# A nanobody against small nuclear ribonucleoprotein E

The target was small nuclear ribonucleoprotein E from Aculeata: MSYKGPQKVQKVMVQPINLIFRYLQNRSRVQVWLFENVNLRIEGHIVGFDEYMNLVLDDAEEYHQKTKNRKPLGRIMLKGDNITLIQNTNPTAN

The starting nanobody, numbered sequentially rather than by an antibody scheme, was: DVQLQESGGGLVQAGGSLRLSCAASGSFDDFWSMGWWRQAPGKEREFVARINFIGSTKLADSVKGRFTISIDSAENTLALQMNRLKPEDTAVYYCFALRDEEYWGQGTQVTVSS

Predicted complex (target, then binder):
Amino acid sequence: MSYKGPQKVQKVMVQPINLIFRYLQNRSRVQVWLFENVNLRIEGHIVGFDEYMNLVLDDAEEYHQKTKNRKPLGRIMLKGDNITLIQNTNPTAN
Amino acid sequence: DVQLQESGGGLVQAGGSLRLSCAASGSFDDFWSMGWWRQAPGKEREFVARINFIGSTKLADSVKGRFTISIDSAENTLALQMNRLKPEDTAVYYCFALRDEEYWGQGTQVTVSS
Repeated sequence: MSYKGPQKVQKVMVQPINLIFRYLQNRSRVQVWLFENVNLRIEGHIVGFDEYMNLVLDDAEEYHQKTKNRKPLGRIMLKGDNITLIQNTNPTAN
Repeated sequence: DVQLQESGGGLVQAGGSLRLSCAASGSFDDFWSMGWWRQAPGKEREFVARINFIGSTKLADSVKGRFTISIDSAENTLALQMNRLKPEDTAVYYCFALRDEEYWGQGTQVTVSS
């Protein structure tokens, strides 16, 4: 099932593809988990993605989980095959 | 709750084949990915293979060309076809699914004799 527009009243299980559309539509800042490096995450705003889950992120940062250090990256593309999952950085929103 | 149940493990001679299955509650579209990890005695759990919600696969280098991961949509099961098995493939194989959390099966033993 896909839906168009916001769904606010009911908490339902959201499929990954619909989460990605929601994040893009809402200009949400997301954290992207990487398959090859579990200690490094990439944060940024999704501005595009394709059918292979390649993402274009704006205002991107490295986020190093152990040190909590951040490194600005600007606009980048992440290859989909290295992406484990994508989640909102604001946990109360998701 | 997500429930994962593995089947298909057993004893096989080196060079042989084995097919593991994992039944999951819910649709595979609900998961970011599903896959297989394994743990041999005295070793850390290691990645074997995964397939994500768009059908993209990734396999560990040690099993590339020998193992194939797939989804049987008619049976709603994840499969791992293991060919040209080696004694080094001996391990407990765990089904793994990623949604909002990590979900793990109980494991199925694979033993490859020389």

All structures and binding effects described here are computational predictions, not experimental observations.

## The binder loops around target Pro16, Met53 and Leu85

Trial 1 introduced N52P+L98T into the starting design, the initial reference, and gave a large predicted loss. Binder Asn52 in CDR2 had only grazed target Met53, while Leu98 in CDR3 had rested against target Leu85. The variant had no reliable binding pose. Proline may have distorted CDR2, or the smaller, more polar threonine may have covered Leu85 poorly.

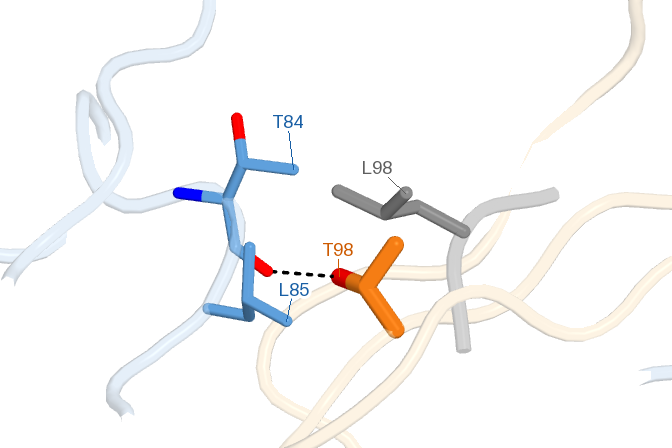
L98T beside target Thr84 and Leu85, with the old side chain gray, the new one orange and target residues blue. Each close-up shows one of several predicted models, with close polar atoms joined by dashes; the description keeps to bonds found in a majority of the models.

Trial 2, D30N+F53Y, was predicted to be strongly deleterious. Binder Asp30 in CDR1 had lain at the fringe of target Gln15 and Pro16, whereas Phe53 in CDR2 had packed against target Pro16, Ile17 and Met53. No convincing complex emerged. Tyrosine's hydroxyl could be costly on so nonpolar a patch, although the two mutations were not separated.

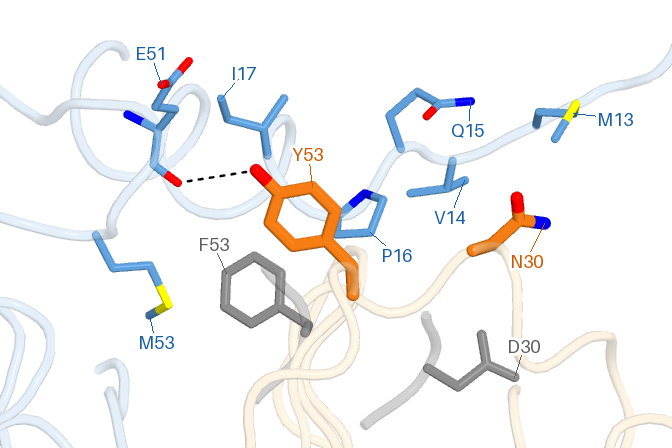
F53Y and D30N near target Gln15, Pro16, Ile17 and Met53.

In trial 3, D29T+F53L brought a large predicted loss. Binder Asp29 had made only glancing contact with target Gln15 and Pro16, which made the loss of the Phe53 ring the likelier cause of the uncertain pose. Leucine is hydrophobic but lacks a flat aromatic face, so this patch may depend on shape as well.

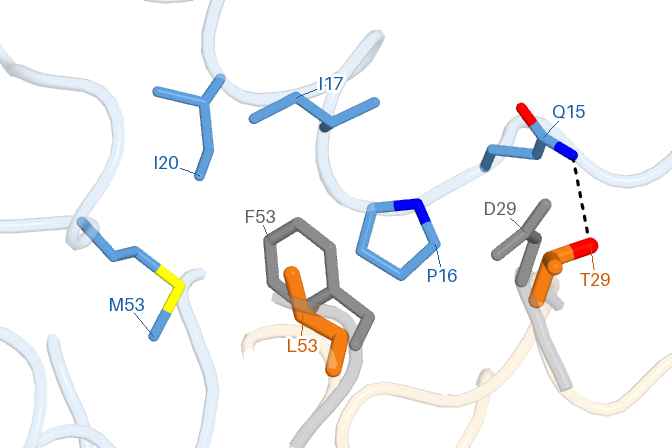
F53L and D29T near target Gln15, Pro16, Ile17, Ile20 and Met53.

Trial 4 combined F31I+L98W and was predicted to be highly deleterious. Binder Phe31 had just brushed target Pro16, and Leu98 had met target Leu85. The variant could not be placed with confidence. Tryptophan may have been too bulky against the target's strand, or isoleucine may have reshaped CDR1. The starting design remained the reference.

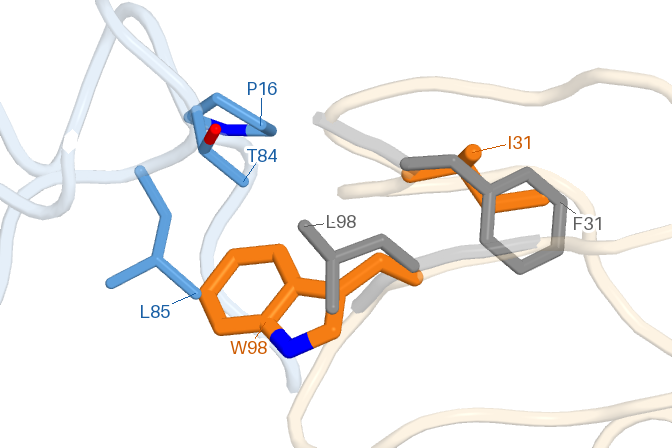
L98W and F31I, overlaid on the reference pose, with target Pro16, Thr84 and Leu85.

## CDR2 beside target Tyr52 and Asp81

Trial 5, I54V+K58R, was predicted to be beneficial. Binder Ile54 had packed against target Tyr52 and Met53; the shorter valine met Glu51 and Tyr52, and binder Trp32 gained contact with Met53. Binder Arg58 kept the lysine's packing on target Phe35 and Asp81 and added a hydrogen bond to Asn82. Arginine's broad guanidinium group plausibly suited this polar site, though valine may have contributed too. Both mutations entered the reference.

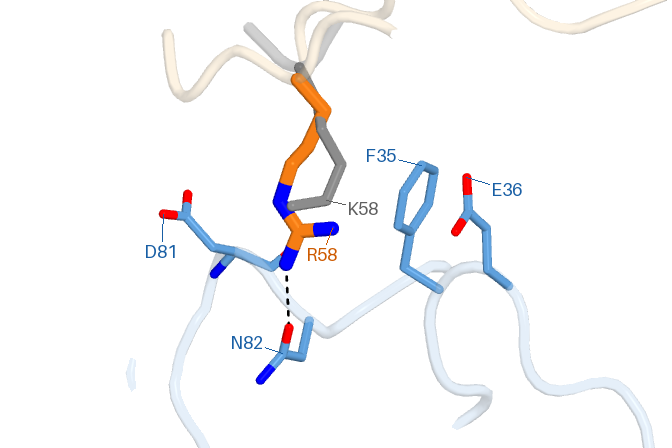
K58R among target Phe35, Glu36, Asp81 and Asn82.

## The target's N-terminal segment

In trial 6, D30N+R99G gave a predicted gain. Binder Asp30 had by then been hydrogen bonded to target Gln15; Asn30 instead packed against target Met13. In CDR3, Arg99 had lain on that methionine, which glycine scarcely reached. Binder Phe31 also gained Met13, and Asp29 settled against Gln15. Removing the long arginine may have let CDR1 close in.

Both mutations were carried into the new reference. D30N had also been part of trial 2, so this result cast further suspicion on F53Y there.

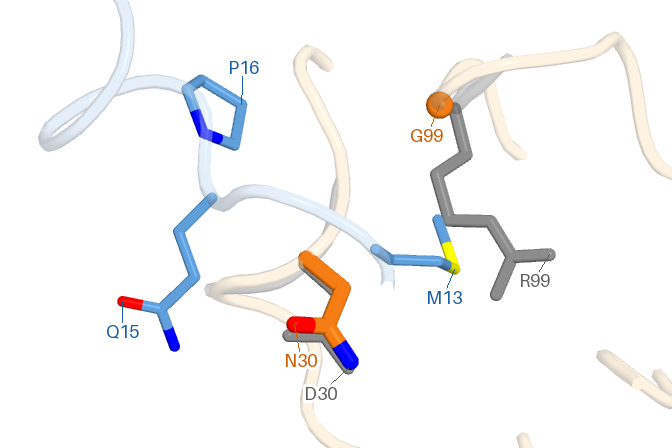
D30N and R99G near target Met13, Gln15 and Pro16.

Trial 7, N30F+D100Y, produced a large predicted loss. Binder Asn30 and Asp100 had both touched target Met13, and Asp100 had formed a salt bridge with target Lys11. The variant had no dependable pose. Tyrosine cannot replace that charge pairing, and two new rings may have crowded the methionine.

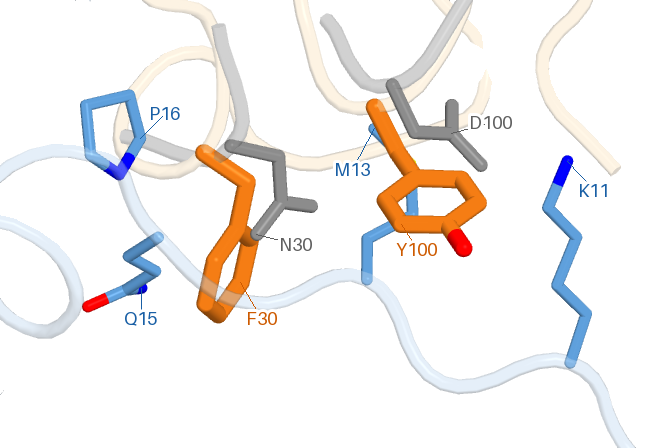
N30F and D100Y, overlaid on the reference pose, with target Lys11, Met13, Gln15 and Pro16.

Trial 8 tested F31L+R50L, which was predicted to be strongly deleterious. Binder Leu31 kept little of the phenylalanine's contact with target Met13, while Leu50 in CDR2 packed on target Phe35 as arginine had. The pose shifted: binder Phe28 reached target Gln10, Asn30 moved from Met13 to Pro16, and the Asp29 contact with Gln15 and Trp32 contact with Met53 disappeared. The new contacts apparently did not make up for the old ones.

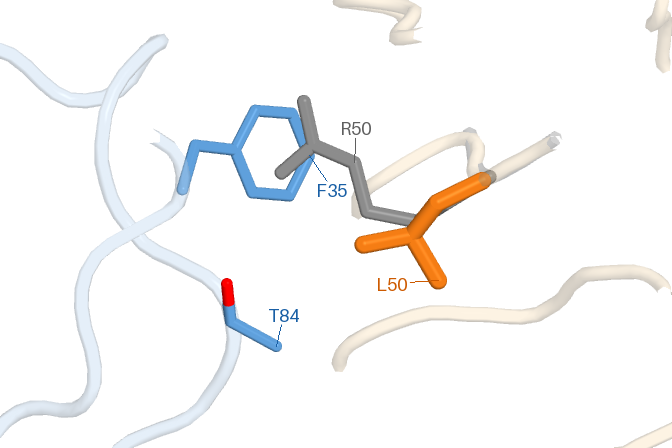
R50L near target Phe35 and Thr84, with the reference binder overlaid on the new pose.

## The hydrophobic surface around target Met53

In trial 9, W32V+N52F led to a large predicted loss. Binder Trp32 in CDR1 had bridged the target's helix and strands, touching Pro16, Ile20, Met53, Leu85 and Ile86. Binder Asn52 had only skirted target Met53 and Gly80. No credible pose remained. Valine is probably too small to span that surface, and phenylalanine at 52 may have added crowding.

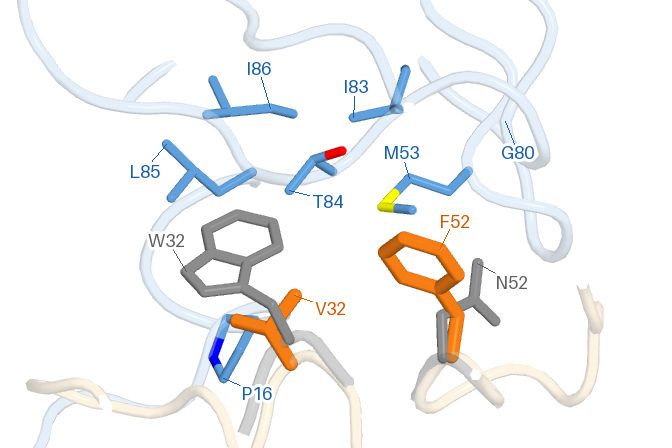
W32V and N52F, overlaid on the reference pose, with target Pro16, Met53, Gly80, Leu85 and Ile86.

Trial 10, V54I+S56A, was predicted to be highly deleterious. Binder Val54 had packed on target Tyr52 and Met53, whereas the restored isoleucine met Met53 and Gly80. Binder Ala56 sat closer against target Asp81 than serine had, and Asn52 gained a hydrogen bond to the backbone of target Ile83. However, binder Trp32 exchanged Met53 for Leu19, and Phe53 lost Ile17. Disturbing these aromatics may have mattered, but the contacts did not fully explain so large a drop.

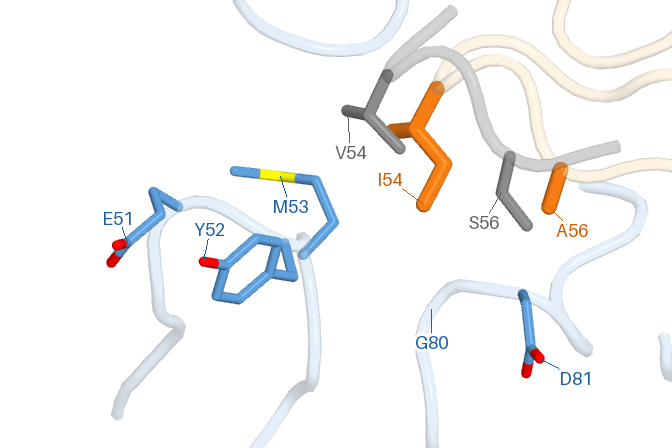
V54I and S56A near target Glu51, Tyr52, Met53, Gly80 and Asp81.

Trial 11 paired D29Y+V54T, for a large predicted loss. Binder Asp29 had rested on target Gln15, and Val54 on Tyr52 and Met53. The variant's placement was uncertain. Threonine resembles valine in shape but brings a hydroxyl to a largely nonpolar contact; alternatively, tyrosine may not have fitted beside Gln15.

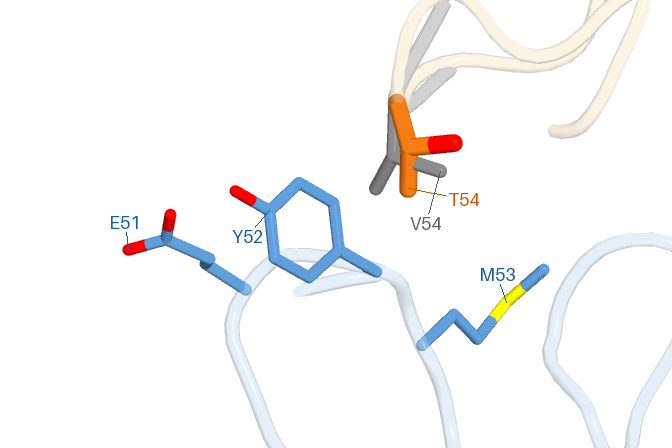
V54T, overlaid on the reference pose, with target Glu51, Tyr52 and Met53.

In trial 12, N30V+W32R was predicted to be severely deleterious. It replaced the binder asparagine lying on target Met13 and the tryptophan spanning the hydrophobic surface, and no trustworthy complex resulted. Arginine has length, but it would bring a charge among nonpolar residues. Together with trial 9, this suggested that position 32 needs a broad hydrophobic ring.

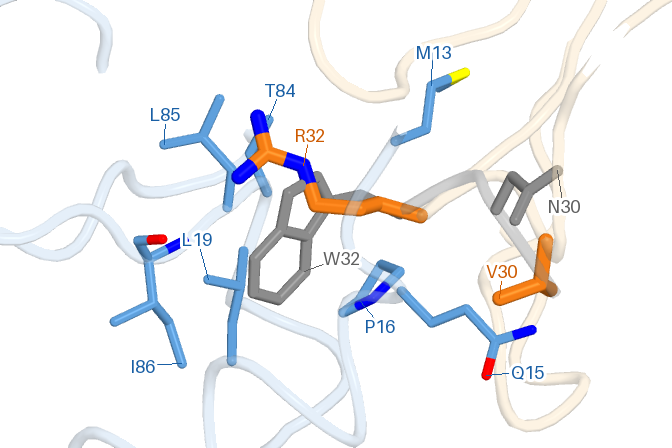
W32R and N30V, overlaid on the reference pose, with target Met13, Pro16, Leu19, Leu85 and Ile86.

## Around target Asp81 and the neighboring strand

Trial 13, F53Y+R58Q, gave a large predicted loss. In the reference, binder Phe53 covered target Pro16, Ile17, Ile20 and Met53. Binder Arg58 packed on target Phe35, formed salt bridges with Glu36 and Asp81, and hydrogen bonded to Asn82 and the Asp81 backbone. The variant lacked a reliable pose. Neutral glutamine cannot form salt bridges, and the tyrosine hydroxyl was again a possible burden.

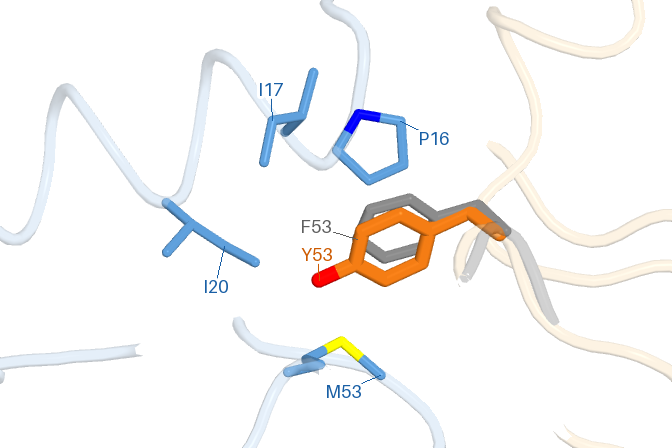
F53Y, overlaid on the reference pose, with target Pro16, Ile17, Ile20 and Met53.

Trial 14 combined R58Q+L98G and was predicted to be strongly deleterious. Binder Gln58 made no lasting contact with the target, and Gly98 hardly reached target Thr84 and Leu85, where leucine had packed. The binder shifted, bringing its Ser33 and Phe96 to Thr84 and Trp32 to Leu19, while Asp29 left Gln15 and Val54 left Met53. Losing both a charged and a hydrophobic anchor probably let it slide.

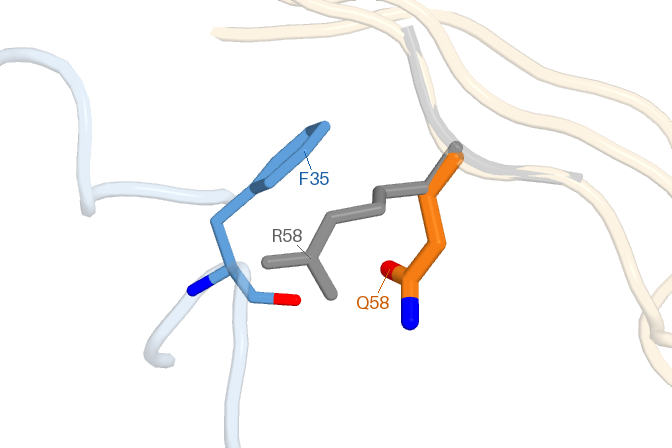
R58Q near target Phe35, with the reference binder overlaid on the new pose.

In trial 15, V54M+R58Y resulted in a large predicted loss, with no well-defined pose. Tyrosine at binder position 58 might stack on target Phe35, but it could not balance the charges of Glu36 and Asp81 as arginine had. Methionine may also have been too long for valine's place beside target Tyr52 and Met53.

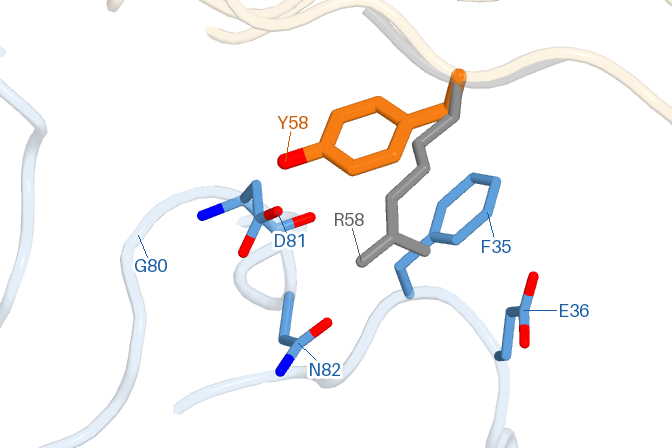
R58Y, overlaid on the reference pose, with target Phe35, Glu36, Asp81 and Asn82.

Trial 16, V54L+R58Y, was predicted to be highly deleterious. The same binder contacts were at stake, and again no pose could be trusted. The shared loss of Arg58 was the simplest explanation, although leucine, like methionine, also enlarged position 54.

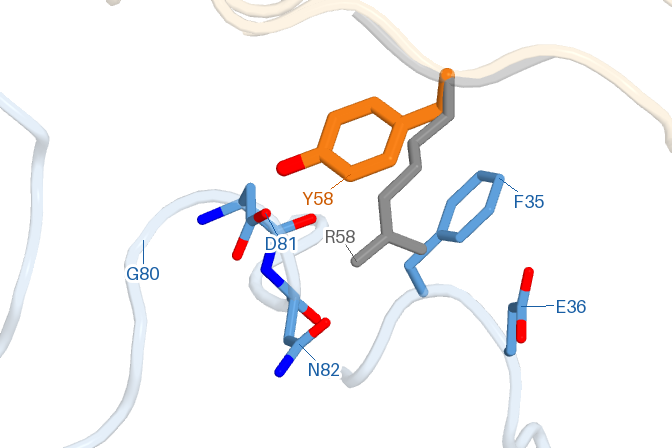
R58Y, overlaid on the reference pose, beside target Phe35, Glu36, Gly80, Asp81 and Asn82.

Trial 17, D29N+L98S, brought a large predicted loss. Binder Asp29 had packed on target Gln15 and Leu98 on Thr84 and Leu85, but the variant found no convincing placement. Asparagine preserves aspartate's shape while dropping its charge; serine removes most of leucine's nonpolar surface and seemed the more disruptive change.

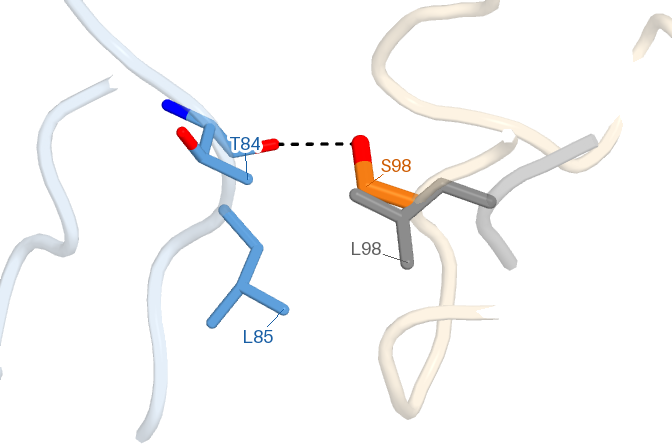
L98S beside target Thr84 and Leu85.

## What the target wants from a binder

The best design came from trial 6 and carried D30N+I54V+K58R+R99G. It represented a large predicted gain over the start, with a confidently modelled interface.

Its sequence was: DVQLQESGGGLVQAGGSLRLSCAASGSFDNFWSMGWWRQAPGKEREFVARINFVGSTRLADSVKGRFTISIDSAENTLALQMNRLKPEDTAVYYCFALGDEEYWGQGTQVTVSS

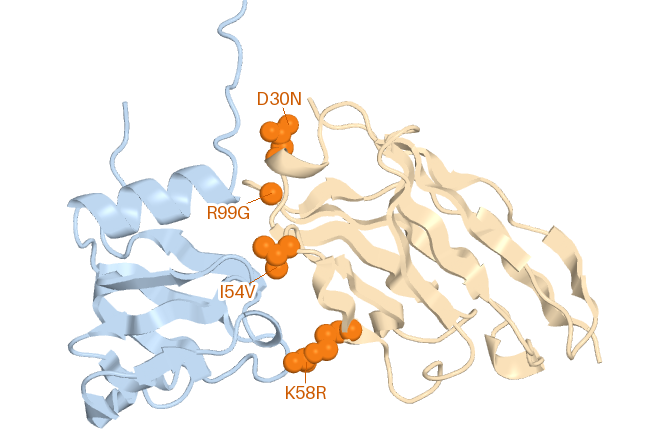
The final complex, with the target pale blue, the binder pale orange and side chains that differ from the start as orange spheres.

Because mutations came in pairs, preferences at single positions remain inferences. The predictions favored an aromatic center, with binder Trp32 and Phe53 covering target Pro16, Ile20 and Met53, and Trp32 reaching Leu85 and Ile86. Beside it, they favored compact, nonpolar Val54 against target Tyr52 and Met53, and medium-sized Leu98 against Thr84 and Leu85.

At the edges, the predictions favored complementary charges: binder Arg58 for target Glu36 and Asp81, and binder Asp100 and Glu101 for target Lys11. Binder Phe47 and Arg50 lay against target Phe35, and Asp29 against Gln15. Glycine at binder position 99 appeared to leave room for Asn30 and Phe31 on target Met13.

The changes to avoid, on these predictions, were giving up the ring at 32 or 53, adding a hydroxyl at 53, making 54 larger or polar, shrinking or greatly enlarging 98, and removing the charge at 58 or 100.